Nanobody design against a bacterial transcriptional regulator

A tryptophan set in a loop is the most distinctive residue of this site, a mostly helical surface on a bacterial transcriptional regulator. The binder is a 121-residue nanobody with the usual loops, CDR1, CDR2 and CDR3. Every structure and every effect on binding described here is computed, and none is measured.

Target sequence: MNGPTPRNTAAPASREDWHPADIVAALRKAGWSLRRLSVHNNQYPNSFAKALARPWPKAERLIAEAIGIPPEEIWPTRHAKRLERIARRDQRAAEGRASRPRRRSANPSPTA

Starting nanobody: QVQLVESGGGLVQAGGSLRLSCAASGYGVIIDFAGWFRQAPGKEREGVAAMSPGGTLTLYADSVKGRFTISRDKGKNTVYLQMDSLKPEDTATYYCAADILSASSDASFHWGQGTQVTVSS

Modelled complex:
């Protein structure tokens, strides 16, 4: 991990997100499966498998807790992008949006 | 009914330090991604610092790098901004903003009310 440029830039956490197989293996080593972790948290069996494919902050936190490392170590790219969106959020809200966007994967930002 | 409440602003001489706090109110809430923003009179609001849920990814504006540090508490319901070596140009209203997680819902984004920081020369 290298020193970043300073302006609202992520630290060099441009490493790839863990492969889903590696996440599953780490969970199993910690005594969990996605099925058991999902049911343990009042979800349909294996629901947390969706977090392997797409952003789901709550499931990411719970998977990471079960493994015992921060979620940004499992999903460095996913979390760096989310961090950058947070860092820029105010300028978009000042331009005419007062809503609290939870549309991180949907149509959240004005691309024009 | 989640609220973010900033505190710790005030008047300080150039070269001084302040520590801002941002606390999430509400039962069972966790601050996930968080950031600090500021707006000086006549200027656009700008991002100052941001931090990931685990505290291991951070971003800083060029103008504050090496002087400001974002951090969070163990309970994950408070985020801080340590501001050292303050300059008159740091004078602004400082806001926190964050994704908040609760037991019953996914993340929702909230703004604090702002706290004034004034740095005299």
């Amino acid at each position: 991990m290298n020193g970043p440029t300073p302006r609202n830039t992520a630290a060099p956490a441009s490493r790839e997100d863990w492969h889903p197989a590696d996440i599953v293996a780490a969970l199993r080593k910690a005594g969990w499966s996605l099925r058991r972790l999902s049911v343990h948290n009042n979800q349909y069996p294996n629901s947390f498998a969706k977090a392997l494919a797409r952003p789901w902050p709550k499931a990411e936190r719970l998977i990471a807790e079960a493994i015992g490392i921060p979620p940004e170590e499992i999903w460095p790219t996913r979390h760096a992008k989310r961090l950058e969106r947070i860092a820029r959020r105010d300028q978009r809200a000042a331009e005419g949006r007062a809503s609290r966007p939870r549309r991180r994967s949907a149509n959240p930002s004005p691309t024009a | 009914q989640v609220q973010l409440v900033e505190s710790g602003g005030g008047l300080v001489q150039a070269g001084g330090s302040l520590r801002l706090s941002c606390a999430a109110s509400g039962y069972g809430v966790i601050i996930d991604f968080a950031g600090w923003f500021r707006q000086a009179p006549g200027k656009e609001r700008e991002g100052v610092a941001a931090m990931s849920p685990g505290g291991t990814l951070t971003l800083y504006a060029d103008s504050v790098k090496g002087r400001f540090t974002i951090s969070r508490d163990k309970g994950k319901n408070t985020v801080y901004l340590q501001m050292d070596s303050l300059k008159p140009e740091d004078t602004a209203t400082y806001y926190c903003a964050a994704d908040i997680l609760s037991a019953s819902s996914d993340a929702s984004f909230h703004w604090g009310q702002g706290t004034q920081v004034t740095v005299s020369s």

Numbering runs sequentially along each chain and follows no antibody scheme. Each variant is compared with the parent, meaning the best design so far. The first parent is the starting nanobody, which cannot be placed on the target with confidence.

1. What happens with P53L in CDR2 and S104T in CDR3? Result: The pair is expected to hurt, and the parent stays. Leucine removes a backbone-constraining ring and threonine adds a methyl group, but neither design has a dependable binding position, so there are no contacts to explain the decline.

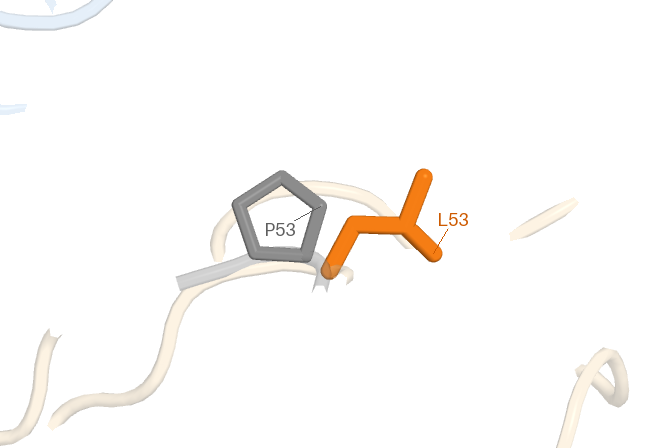
P53L with the designs superimposed and no target residue near enough to draw; close-ups show the old side chain in gray, the new in orange and target residues in blue. Dashes in these pictures mark polar contacts in a single prediction; the description keeps to bonds found in a majority of the models.

2. How does the nanobody fare with A50W in CDR2 and S102D in CDR3? Result: These replacements are predicted to be harmful and are dropped. One adds a bulky ring and the other a negative charge. The complex remains uncertain, and neither can be singled out.

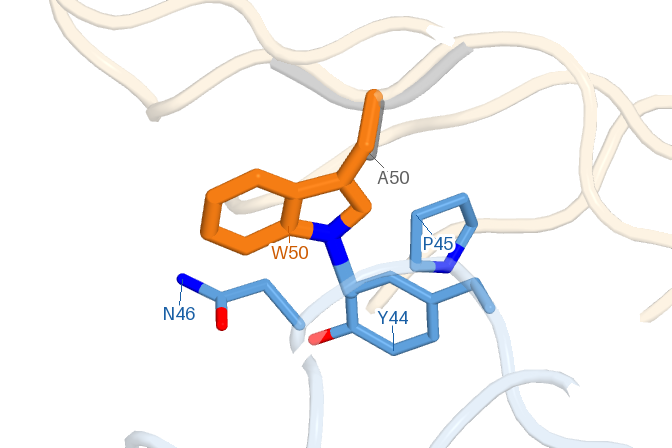
A50W with the designs superimposed, near target Tyr44, Pro45 and Asn46.

3. What about a lone proline in CDR2, L59P? Result: It is expected to hurt, so binder Leu59 stays. Proline lacks a backbone NH and can distort a strand, though without a reliable complex that is only a possible cause.

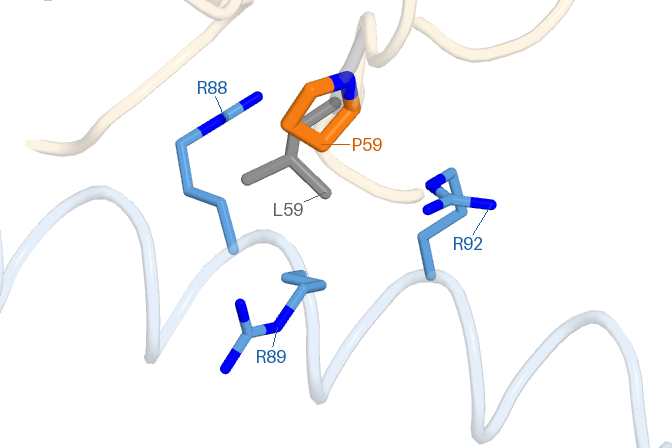
L59P with the designs superimposed, near target Arg88, Arg89 and Arg92.

4. Does moving a side-chain branch matter, as L101I does in CDR3? Result: The replacement is predicted to be helpful, and this variant becomes the parent. The nanobody now has a credible position, with its Ile101 against target Lys58. Lysine has a long hydrocarbon stem that suits a nonpolar neighbor. Isoleucine branches closer to the backbone than leucine and may also steady the loop.

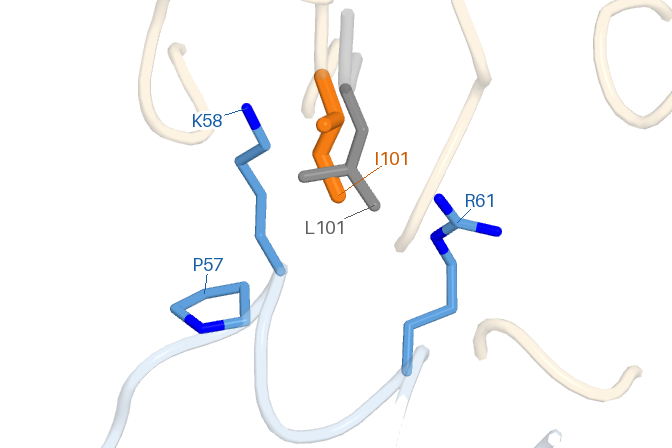
L101I with target Pro57, Lys58 and Arg61.

5. What follows from G55R and L59V, both in CDR2? Result: Together they are expected to hurt greatly, and the parent is kept. In the parent, the backbone of Gly55 hydrogen-bonds to target Glu72, while Leu59 rests on target Leu83 and Glu84. The variant can no longer be placed reliably. Arginine might seem a natural partner for glutamate, but the loop may need glycine's flexibility to present its backbone. Alternatively, valine may be too short to reach the helix.

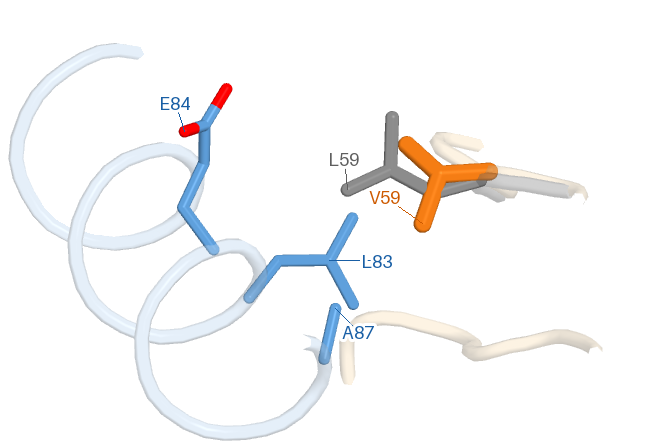
L59V with the designs superimposed, beside target Leu83, Glu84 and Ala87.

6. And arginine in CDR3, with A103R? Result: This replacement is expected to help and is carried forward. Binder Ala103 hydrogen-bonds to target Lys58 through its backbone, and Arg103 does the same. With that contact unchanged, the interface offers no clear explanation for the gain.

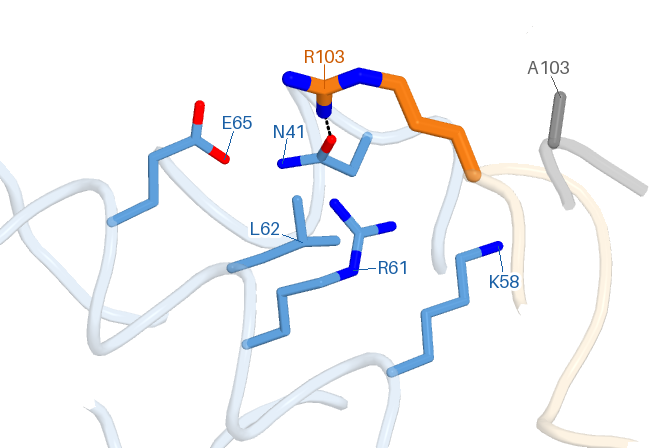
A103R with the designs superimposed, near target Asn41, Lys58, Arg61, Leu62 and Glu65.

7. What is the effect of F33P in CDR1 with S102T in CDR3? Result: The prediction is that they are very harmful, and neither is kept. Binder Phe33 lies across target His79, Arg82, Leu83 and Ile86, a helical face with exposed hydrocarbon, whereas binder Ser102 only grazes target Lys58. The variant has no trustworthy placement. Proline is the likelier cause, since it alters both the backbone and a broad contact, but the pairing leaves that unproven.

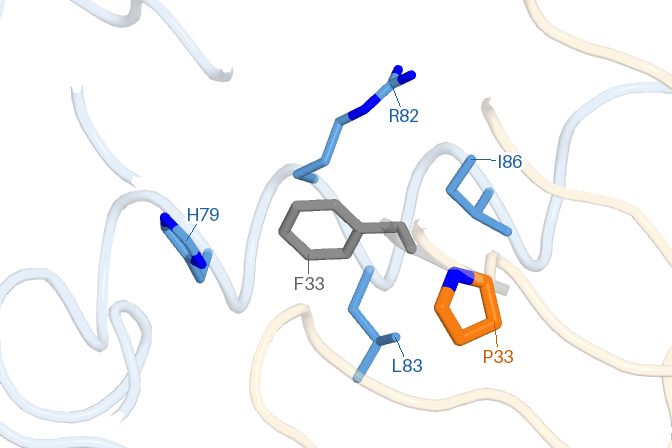
F33P with the designs superimposed, beside target His79, Arg82, Leu83 and Ile86.

8. How does T56L in CDR2 compare with the parent? Result: It is expected to hurt, and the parent stands. Binder Thr56 touches target Glu72 and hydrogen-bonds to it through both backbone and side chain. Leucine keeps the backbone bond and spreads over target Arg7, Pro70, Glu72 and Glu73. The nanobody shifts, bringing its Phe37 against target Asp90. The wider contact apparently fails to make up for the lost hydroxyl bond or the shift.

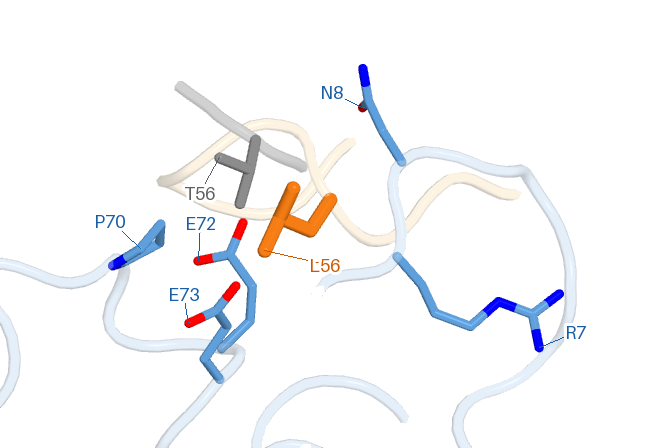
T56L with target Arg7, Asn8, Pro70, Glu72 and Glu73.

9. What do F33G in CDR1 and L57P in CDR2 do together? Result: They are predicted to be severely harmful and are discarded. Glycine removes the binder's Phe33 side chain from the helix bearing target Leu83. Proline replaces binder Leu57, which nestles against target Glu72, His79 and Ala80. No convincing complex remains, and either loss could account for that.

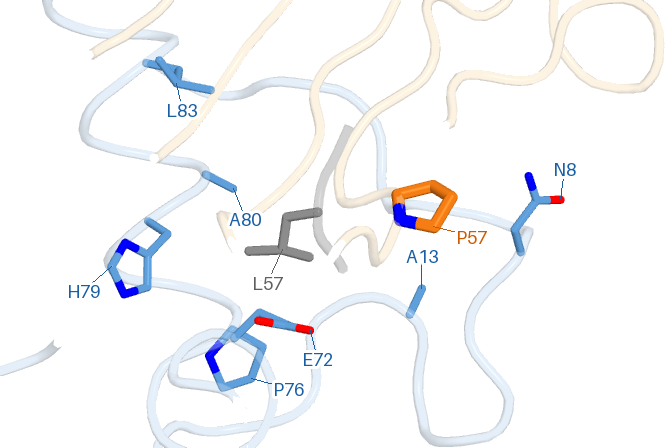
L57P with target Glu72, Pro76, His79, Ala80 and Leu83 among the residues drawn.

10. What if F33V in CDR1 accompanies T56L in CDR2? Result: The combination is expected to help, and both enter the new parent. Binder Val33 retains the phenylalanine's contacts with target Arg82, Leu83 and Ile86, giving up His79. Binder Leu56 trades the hydroxyl bond for contact with target Pro70, while still touching Glu72 and bonding to it through the backbone. The salt bridge to target Arg82 passes from binder Asp99 to Asp32, and binder Ser102 gains a backbone hydrogen bond to target Lys58. Since this variant differs from variant 8 only by F33V, valine makes the difference when leucine is present. Its compact shape may let the surfaces settle together better.

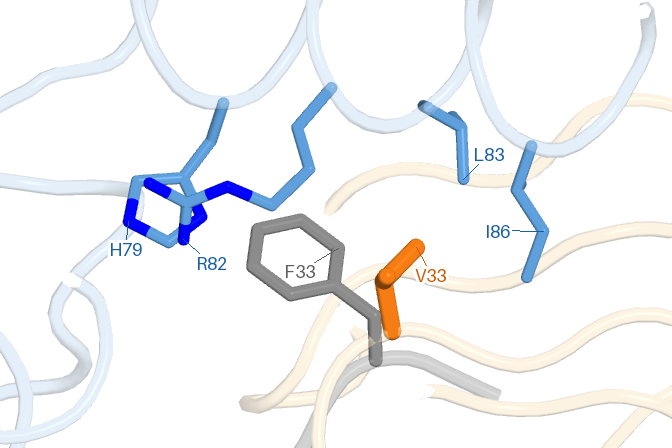
F33V with target His79, Arg82, Leu83 and Ile86.

11. What comes of an aromatic ring in CDR3, S104Y? Result: The replacement is predicted to be harmless but brings no gain, so serine stays. The nanobody shifts, yet its Tyr104 only brushes target Lys58, just as Ser104 does. This position seems too peripheral for the extra bulk to count.

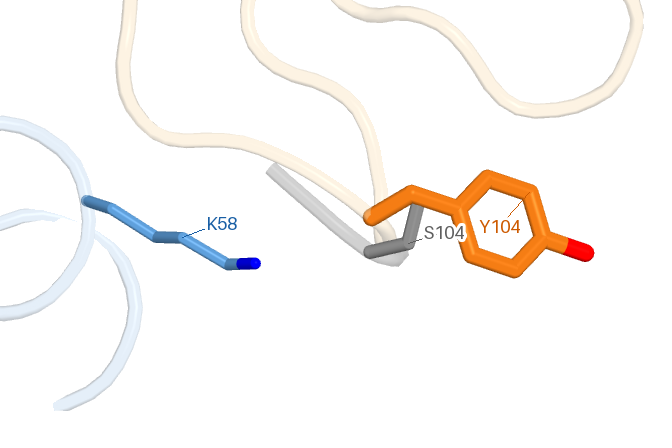
S104Y with target Lys58.

12. How do D32A in CDR1 and L59Y in CDR2 fare? Result: This pair is expected to hurt badly and is set aside. Binder Asp32 forms salt bridges with target Arg61 and Arg82, and binder Leu59 meets target Leu83. With both replaced, the placement becomes uncertain. Alanine cannot pair with arginine, and tyrosine may crowd the helix, but their effects cannot be separated.

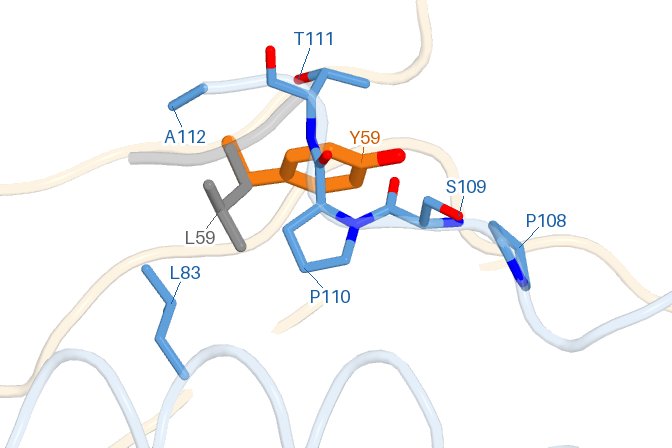
L59Y with the designs superimposed, near target Leu83 and the stretch from Pro108 to Ala112.

13. What does L59I do alone in CDR2? Result: It is predicted to be harmless, about level with the parent, which is retained. Binder Ile59 contacts target Leu83 as leucine does, suggesting that either aliphatic shape serves. Binder Arg45 and Trp111 lose touch with target Asp90 at no evident net cost.

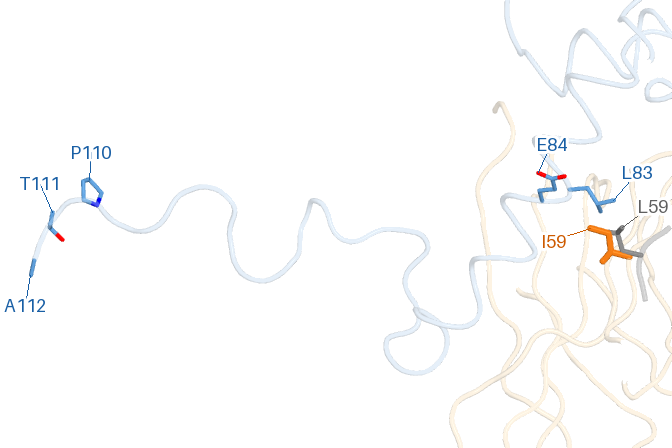
L59I with target Leu83, Glu84, Pro110, Thr111 and Ala112.

14. What happens when CDR2 takes an amide side chain, P53N? Result: Asparagine is expected to hurt substantially and is rejected. Binder Pro53 fits against the rings of target Pro71 and His79. Asn53 keeps the Pro71 contact and adds a hydrogen bond to target Arg61, but leaves His79. The nanobody shifts, and its Ser102 loses the backbone bond to target Lys58. A new polar bond seems poor compensation for proline's rigidity and fit.

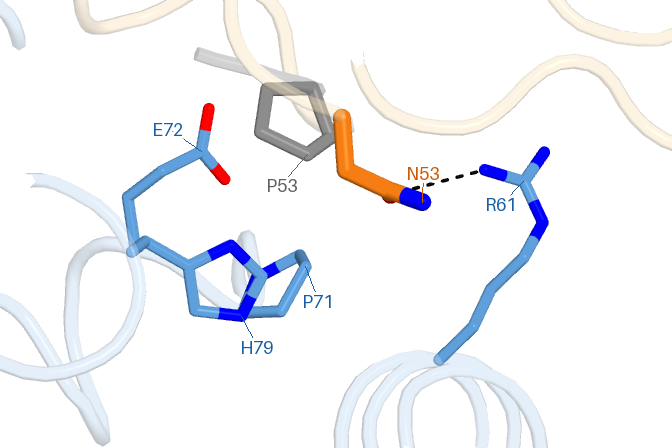
P53N with target Arg61, Pro71, Glu72 and His79.

15. And L57I, also in CDR2? Result: The predicted effect is harmful, so leucine remains. Binder Leu57 touches target Glu72, His79 and Ala80. Isoleucine keeps Glu72 but exchanges the others for target Leu83, and as the nanobody shifts, its Ala50 loses contact with that leucine. The position of the branch appears to matter here, even with size unchanged.

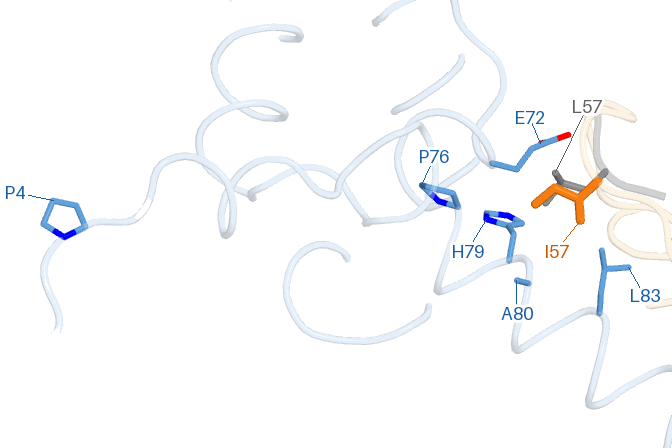
L57I with target Pro4, Glu72, Pro76, His79, Ala80 and Leu83.

16. How does a charge behave in CDR2, with P53E? Result: Glutamate is predicted to be very harmful, and the parent is unchanged. Binder Glu53 still touches target Pro71, but it loses proline's contact with His79 and sits near the like charge of target Glu72 in a shifted complex. Repulsion probably contributes. Yet neutral asparagine also fares badly, which points to the loss of proline as a shared cause.

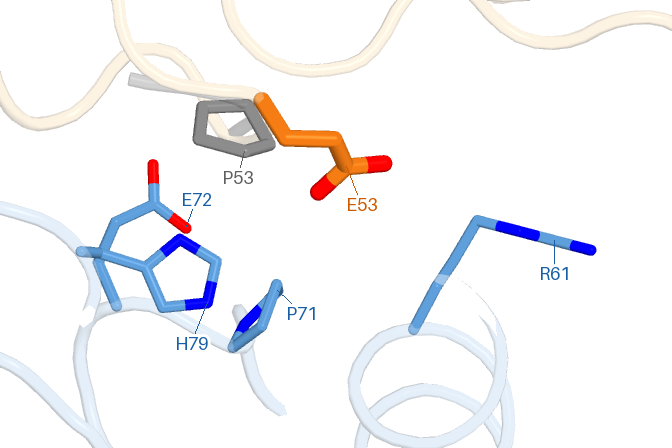
P53E with target Arg61, Pro71, Glu72 and His79.

17. What is the outcome of D106E and S108E in CDR3? Result: They are expected to help, and both pass into the parent. Binder Asp106 hydrogen-bonds to target Trp56. The longer Glu106 keeps that bond and also lies against Trp56 and Lys58. Binder Ser105 gains a backbone bond to target Lys58, although binder Asp32 loses its salt bridge with target Arg82. Binder position 108 makes no lasting contact as either residue, so added reach at 106 is the more plausible explanation, though it is not tested alone.

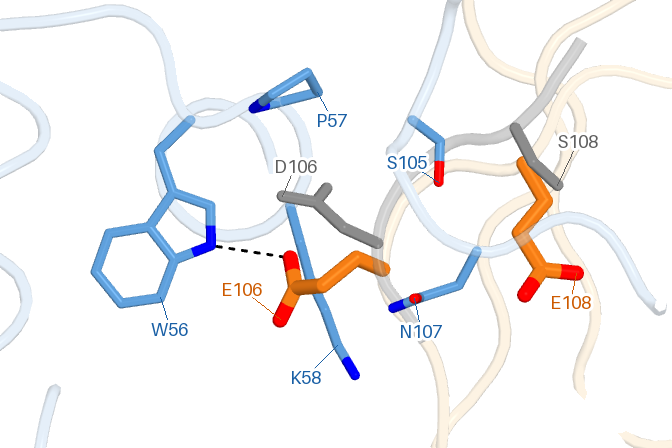
D106E and S108E with target Trp56, Pro57, Lys58, Ser105 and Asn107.

18. What does E106S do in CDR3? Result: Serine is expected to hurt, and glutamate is kept. Binder Ser106 holds none of the glutamate's contacts with target Trp56 and Lys58. The nanobody shifts, its Ser102 and Ser105 lose their backbone bonds to target Lys58, and its Pro53 parts from target Pro71. An acidic side chain that reaches the tryptophan seems to help hold the whole arrangement.

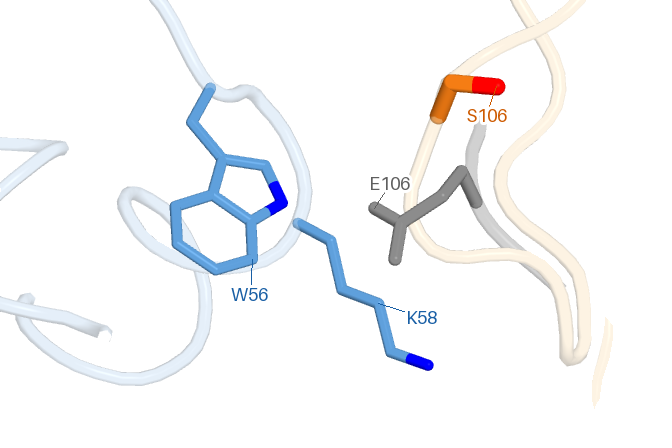
E106S with target Trp56 and Lys58.

19. What about A50N in CDR2? Result: It is predicted to be strongly harmful and is not adopted. Binder Ala50 touches target Leu83, and with asparagine the nanobody has no reliable position. A larger, polar group probably fits poorly against this hydrophobic spot, consistent with the decline in variant 2, which includes a bulky tryptophan here.

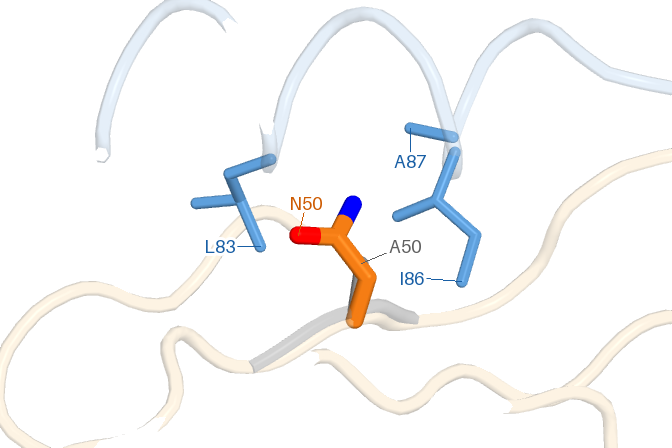
A50N with the designs superimposed, beside target Leu83, Ile86 and Ala87.

The best design is variant 17, carrying F33V, T56L, L101I, A103R, D106E and S108E. It is predicted to bind far better than the start, with a confidently modelled interface.

Final nanobody: QVQLVESGGGLVQAGGSLRLSCAASGYGVIIDVAGWFRQAPGKEREGVAAMSPGGLLTLYADSVKGRFTISRDKGKNTVYLQMDSLKPEDTATYYCAADIISRSSEAEFHWGQGTQVTVSS

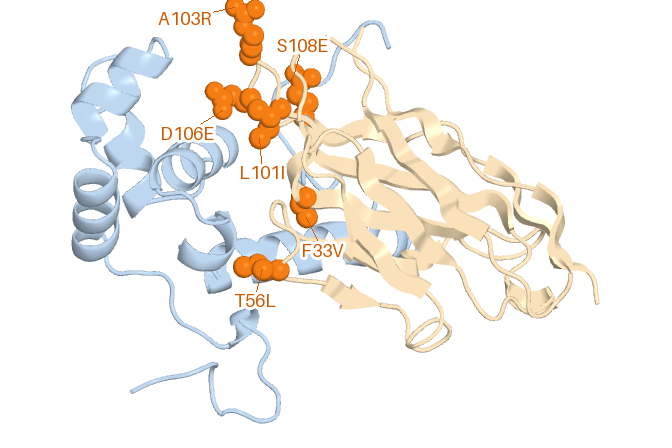
The whole final complex, with the target pale blue, the binder pale orange and side chains that differ from the start as orange spheres.

What does this target want from a binder? Around target Trp56, Pro57 and Lys58, the predictions favor isoleucine at binder position 101, glutamate at 106, and a CDR3 backbone that hydrogen-bonds to Lys58 through positions 102, 103 and 105. Arginine is preferred to alanine at 103, for reasons that remain unclear.

Around target Glu72, they favor a CDR2 loop that offers hydrogen bonds from Ser52 and the backbones of Gly54, Gly55 and Leu56, with Pro53 and Leu57 fitted against target His79. Along target Leu83 and Ile86, they favor modest nonpolar side chains: valine at binder position 33, paired with Leu56, alanine at 50, and leucine or isoleucine at 59. Binder Asp32 supplies a complementary charge for target Arg61.

The predictions argue against asparagine at binder position 50, asparagine or glutamate at 53, isoleucine at 57 and serine at 106. Proline or glycine at 33, arginine at 55 and alanine at 32 are also suspect, although each appears only alongside another replacement.